Our target is a DUF4377 domain-containing protein from Cytophagia.

Target sequence: MAKRAFLLLFFLLGSLSCSDNDIDIVEVEATVEDVRDVPGFEDCAWLLLFNGQQYKPSYLPPSYQEDGLQVRAKVELLTESASCNSSLELLRIEQIALAN

Starting nanobody: QVQLQESGGGLVQPGGSLRLSCAASGYTLSSFFMNWVRQAPGEGREWVSGIGGKLGSTYYADSVKGRFTIARDNVKNTLYLLMDSLKSDDTAVYYCARLFLNKATKTAEYYWGQGTQVTVSS

A model of the two together, with the target as the first chain:
Amino acid sequence: MAKRAFLLLFFLLGSLSCSDNDIDIVEVEATVEDVRDVPGFEDCAWLLLFNGQQYKPSYLPPSYQEDGLQVRAKVELLTESASCNSSLELLRIEQIALAN
Amino acid sequence: QVQLQESGGGLVQPGGSLRLSCAASGYTLSSFFMNWVRQAPGEGREWVSGIGGKLGSTYYADSVKGRFTIARDNVKNTLYLLMDSLKSDDTAVYYCARLFLNKATKTAEYYWGQGTQVTVSS
Repeated sequence: MAKRAFLLLFFLLGSLSCSDNDIDIVEVEATVEDVRDVPGFEDCAWLLLFNGQQYKPSYLPPSYQEDGLQVRAKVELLTESASCNSSLELLRIEQIALAN
Repeated sequence: QVQLQESGGGLVQPGGSLRLSCAASGYTLSSFFMNWVRQAPGEGREWVSGIGGKLGSTYYADSVKGRFTIARDNVKNTLYLLMDSLKSDDTAVYYCARLFLNKATKTAEYYWGQGTQVTVSS
């Protein structure tokens, strides 16, 4: 009991410290998706699919604008939703490369 | 396969508070960007708030910022919307929701529950 309660407290404190002091950059393997052919999402254009969820990059370099392209990227999840649809999370690509 | 069930709505006076809940089965809420949306009588659906999957970042429409708080309990797999300083304009059916764009079918798939009614009246 005491060990489990200590671990929960430490985890919560650790999470708060990380959120307060650092940019949340994560490395993902993602699929580039052209969603301009999805009705109502024409203005979203290019999304990244990873971990079962689509994200809107603030900028996707033209050389990676290929539907279905597999990439490895370092991304920063932003605190804003995408302007093209509020139910999409906005991210910034810090680094991107082909996944192979 | 995914089931969402909203609860906690009711009748309140202006300035009052409510806590909405959304229980999920069939997947883990912390894996997805989850949203609250609302629909007032005779109007389209309005996005209210969202919470990011992995990091839990929170997002709010300008109309509710400072009054509403979105939260998630990962142990109970439950999403919450804490509503304070309620106004008559907040009267609506509230839904918890997830969006997924299906490229194979070229459709936006929205997953939401049956909703819970919030009524703010003097």

Every structure and outcome we discuss is computed from a predicted binding interface, rather than measured.

## Mutant 1: N35→T

We flag N35→T as a possible no-op for predicted affinity. The binder's N35, in CDR1, rests against target S87, and threonine does the same. Framework W47 adds a hydrogen bond to the backbone of target S86, with no evident benefit. The start remains the running best.

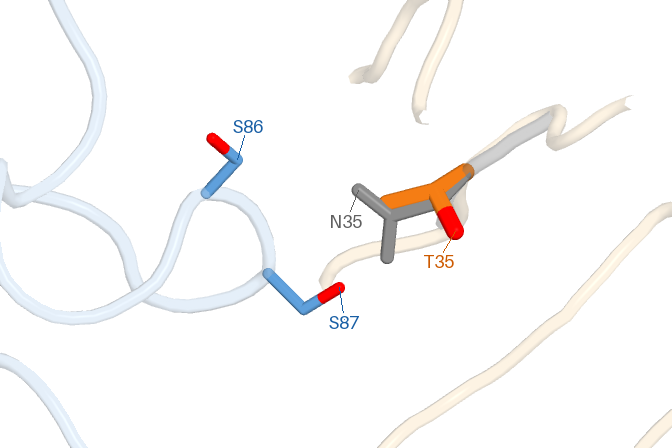
N35→T beside target S86 and S87, with the old side chain gray, the new one orange and target residues blue. Each close-up shows one of several predicted models, with close polar atoms joined by dashes; only those that persist from model to model count as bonds in the text.

## Mutant 2: L99→N

Where L99→N is made, modelled affinity falls steeply. This CDR3 leucine nestles against target loop residues F41, S87 and L88. With asparagine, the binder cannot be placed reliably, so we can only infer that a polar amide suits this largely oily patch poorly. Leucine stays.

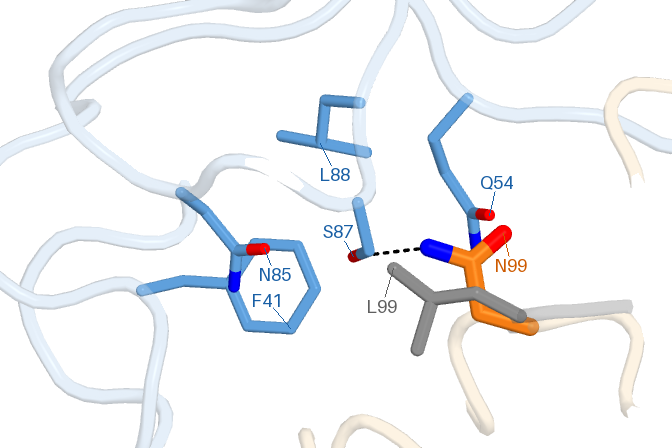
L99→N among target F41, S87 and L88.

## Mutant 3: F32→W

For F32→W, the direction of predicted binding is downward. In CDR1, F32 only grazes target G52 and Q53, and the mutant's position on the target is uncertain. The larger ring may be hard to accommodate, but the contacts don't settle it. We keep phenylalanine.

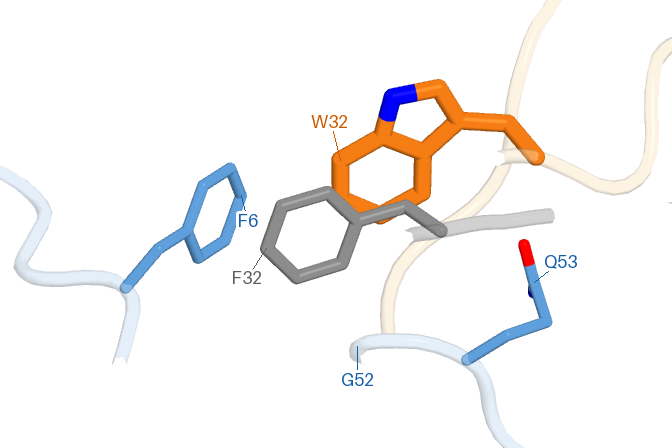
F32→W near target F6, G52 and Q53.

## Mutant 4: L101→I

Consider L101→I, which is predicted to improve binding. The CDR3 leucine touches target V35, V38 and F41, and its backbone hydrogen-bonds to target Q54. Isoleucine keeps all of this except V35. Its branching may fit the hydrophobic surface better, though the contacts alone don't explain the gain. This becomes the running best.

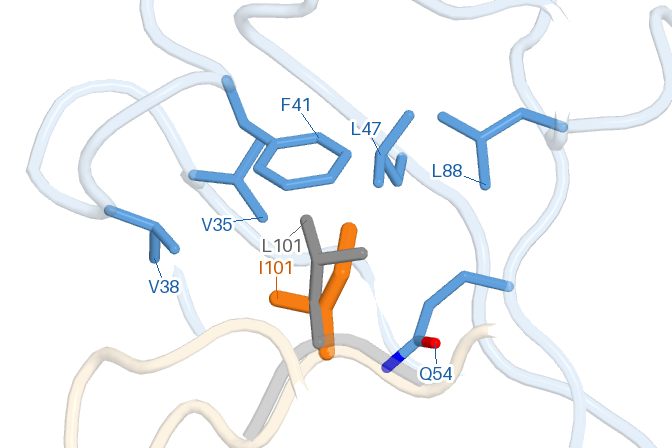
L101→I with target V35, V38, F41 and Q54.

## Mutant 5: G52→D + R98→K

The binder bearing G52→D + R98→K is expected to stick far worse than the running best. Binder G52, in CDR2, brushes target E89, while R98, in CDR3, hydrogen-bonds to the backbone of the target's own G52. No dependable complex emerges for the mutant. Aspartate might repel E89, or lysine might lose that bond; we cannot separate them, and keep neither.

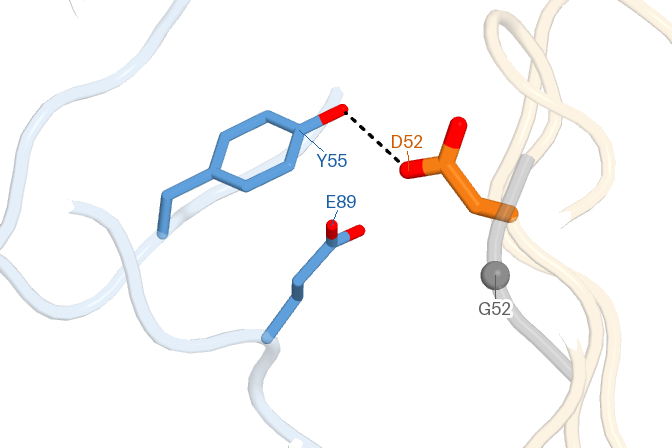
G52→D near target Y55 and E89.

## Mutant 6: S57→Y

We flag S57→Y as a predicted affinity gain. In CDR2, serine hardly reaches target L78, whereas tyrosine lies against L77, on a target strand. The longer side chain plausibly covers hydrophobic surface that serine leaves open. We carry Y57 forward alongside I101.

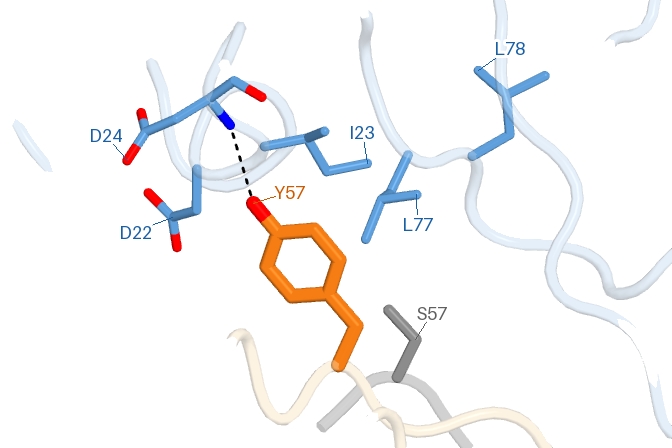
S57→Y beside target D24, L77 and L78.

## Mutant 7: L99→S

With L99→S, computed affinity drops sharply. Serine keeps this position's backbone hydrogen bond to target Q53 and adds a bond to S87, but gives up leucine's packing against F41, S87 and L88. Binder N35 also loses target S87, while I101 gains target V35. The new contacts apparently cannot replace the buried leucine, which we retain.

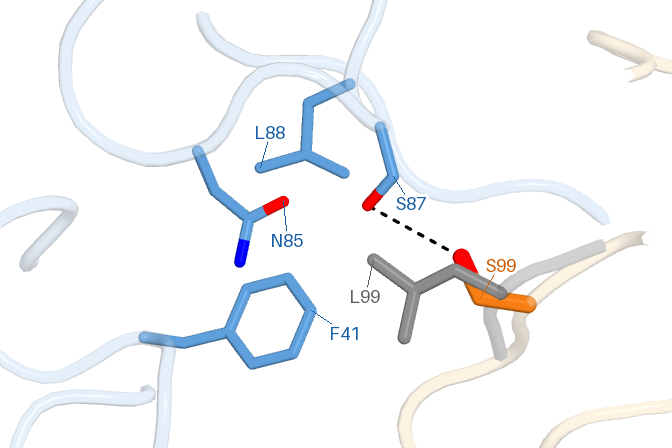
L99→S among target F41, N85, S87 and L88.

## Mutant 8: A108→L

For A108→L, predicted binding heads steeply downward. This CDR3 alanine sits against target F41, and with leucine we get no trustworthy binding arrangement. Perhaps there is room for a methyl group and little more. Alanine stays.

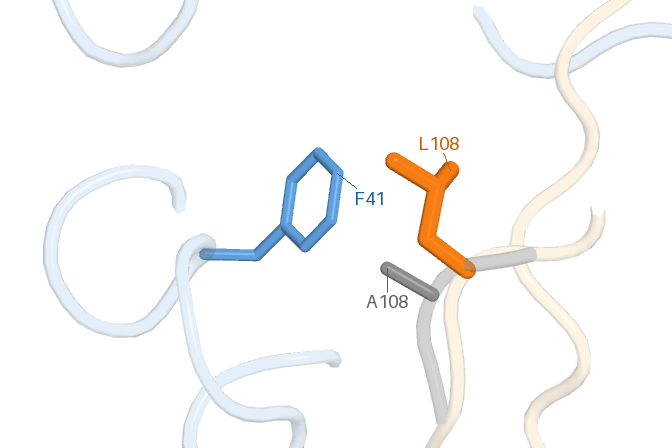
A108→L next to target F41.

## Mutant 9: L99→I

Now consider L99→I, which worsens modelled binding. The backbone bond to target Q53 survives, but the packing against F41, S87 and L88 goes. Binder F33 and N35 also lose target L88 and S87, respectively. Isoleucine is about as oily as leucine, so shape seems to matter too. The running best stands.

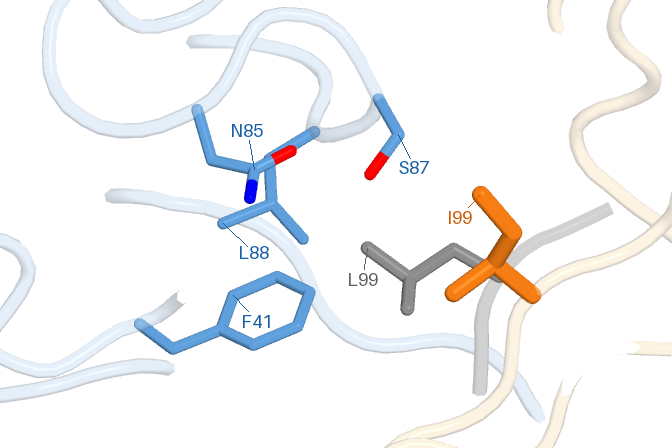
L99→I with target F41, S87 and L88.

## Mutant 10: Y59→L

The binder bearing Y59→L is predicted to stick about as well as the running best. This CDR2 tyrosine hydrogen-bonds to target E89 and the L78 backbone, and leans on T79, E80 and E89. Leucine touches just E80 and S81.

Elsewhere, binder F33 loses target L88, and L99 loses its bond to target Q53. In possible compensation, binder Y57 touches and hydrogen-bonds to target E89, and F100 meets target G52. We stay with Y59.

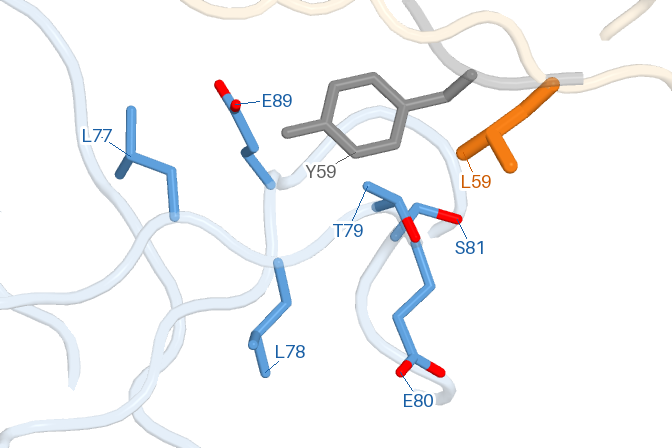
Y59→L beside target L78, T79, E80, S81 and E89.

## Mutant 11: Y57→S + L99→N

We flag Y57→S + L99→N as a large predicted affinity loss. The pair removes the ring against target L77 and the leucine against target F41, S87 and L88, leaving the binding geometry unresolved. Both replacements have fared worse individually, so both probably contribute. Neither is kept.

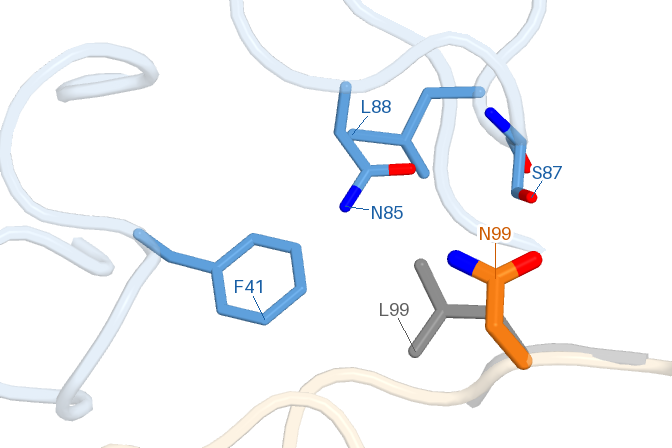
L99→N near target F41, S87 and L88, with the mutant laid onto the earlier design's pose.

## Mutant 12: F100→Q

Where we make F100→Q, expected affinity plunges. In CDR3, F100 lies against Q54, on a target strand. Glutamine hydrogen-bonds to that residue instead, and binder K103 loses its salt bridge to target D37. Although Q54 is polar, a broad ring appears to serve better here than a hydrogen-bonding partner. We keep F100.

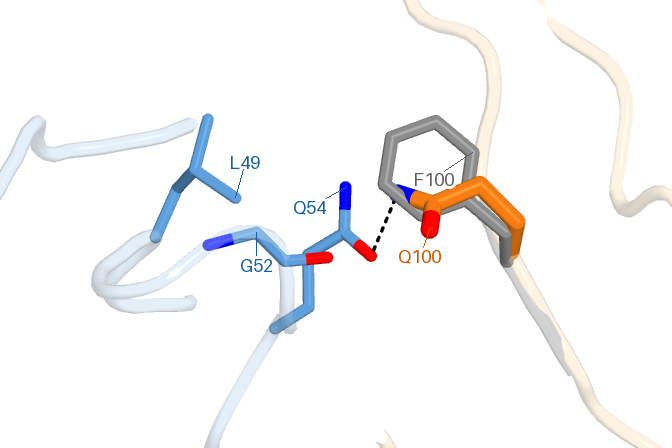
F100→Q with target L49, G52 and Q54.

## Mutant 13: F100→L

For F100→L, computed binding points downward. Leucine preserves the hydrophobic character but only skims target G52 and Q54. Presumably it lacks the reach and flat face of phenylalanine, which stays.

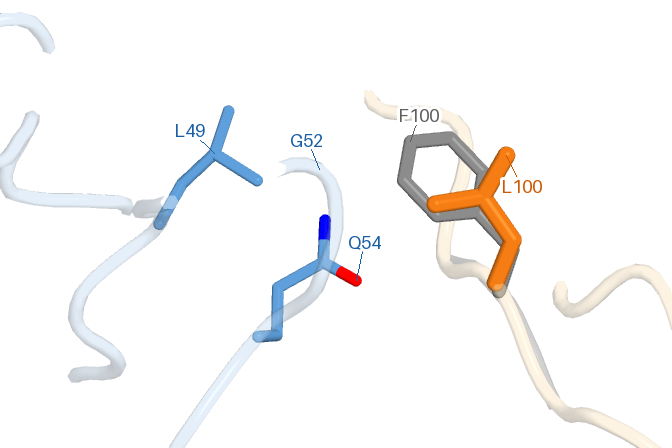
F100→L near target L49, G52 and Q54.

## Mutant 14: K54→I + Y57→R

Consider K54→I + Y57→R, which improves predicted binding. In CDR2, K54 has no consistent partner, whereas isoleucine settles against F50 on a target strand. Arginine preserves tyrosine's contact with target L77, hydrogen-bonds to its backbone and forms a salt bridge with target D24.

Both changes make chemical sense, one pairing oily groups and the other opposite charges, but neither is tested alone. Together they enter the running best.

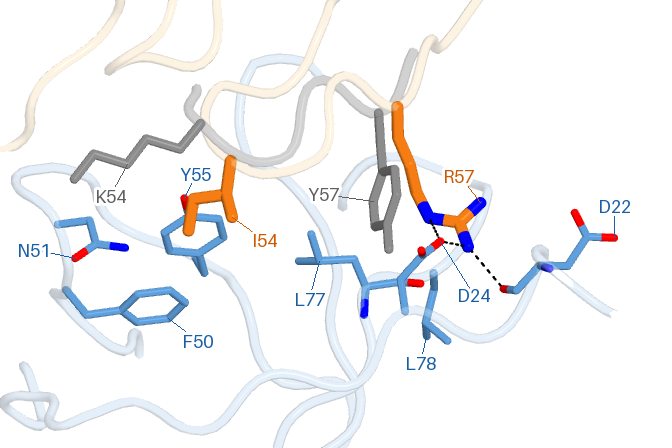
K54→I + Y57→R with target D24, F50 and L77.

## Mutant 15: F100→T

The binder bearing F100→T is modelled to stick far worse than the running best. The ring's contact with target Q54 disappears, and threonine finds no lasting partner. It is probably too short to span the gap, so we retain phenylalanine.

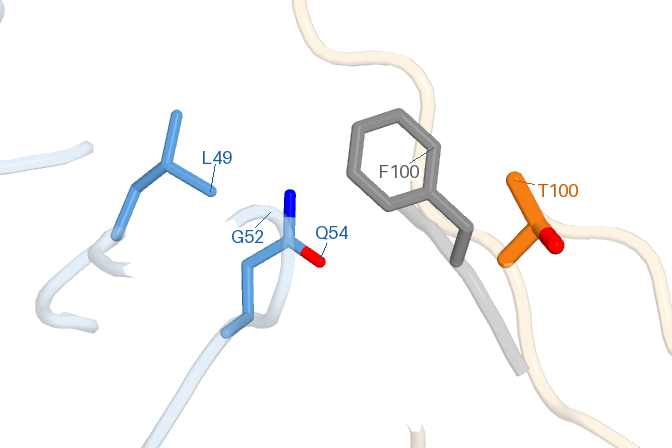
F100→T beside target L49, G52 and Q54.

## Mutant 16: L55→G + L99→N

We flag L55→G + L99→N as a large loss in predicted affinity. In CDR2, L55 touches target D24 and L77, and glycine holds neither. Asparagine at 99 keeps the backbone bond to target Q53 but trades leucine's packing for a hydrogen bond to S87.

Binder F100 gains target L49, and I101 gains packing with target V35 and Q54, without a rescue. Since L99→N fares badly alone, glycine's share is unclear. We keep neither change.

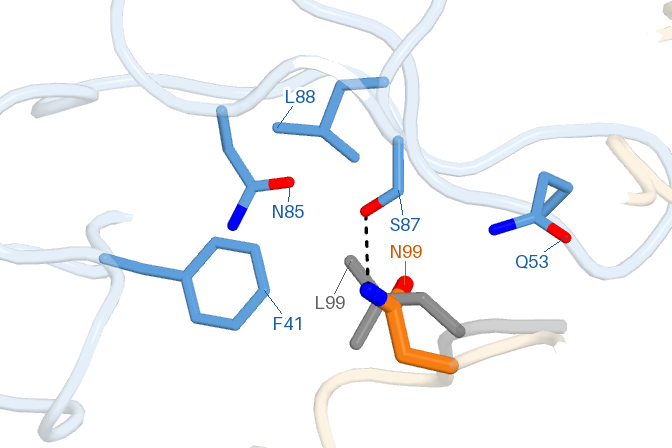
L99→N among target F41, Q53, S87 and L88.

## What this target wants

The best design overall carries K54→I + S57→R + L101→I. It is predicted to bind far better than the start, with a confidently modelled interface.

Final sequence: QVQLQESGGGLVQPGGSLRLSCAASGYTLSSFFMNWVRQAPGEGREWVSGIGGILGRTYYADSVKGRFTIARDNVKNTLYLLMDSLKSDDTAVYYCARLFINKATKTAEYYWGQGTQVTVSS

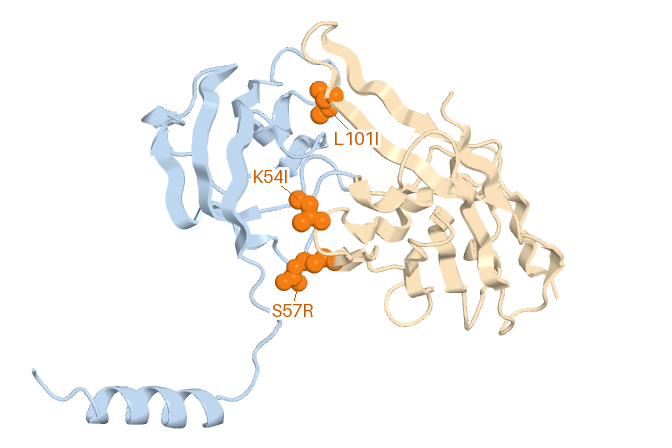
The final complex, with the target pale blue, the binder pale orange and side chains that differ from the start as orange spheres.

So, what do the predictions favor? In CDR3, they favor closely fitted hydrophobic side chains: leucine at 99 against target F41, S87 and L88, phenylalanine at 100 against Q54, isoleucine at 101 against V38 and F41, and a small alanine at 108. Nearby, binder K103 and K106 pair with the target's acidic residues, though no mutant tests them.

In CDR2, they favor isoleucine at 54 against target F50, together with arginine at 57 reaching L77 and D24. There is some latitude at binder position 59, which accepts leucine, and at 35 in CDR1, which accepts threonine.

They argue against extra bulk at binder positions 32 and 108, and against the pair G52→D + R98→K. Above all, they favor preserving the packing at 99 and 100, where the other oily side chains tried fall short and polar ones fare far worse, even when they add a hydrogen bond.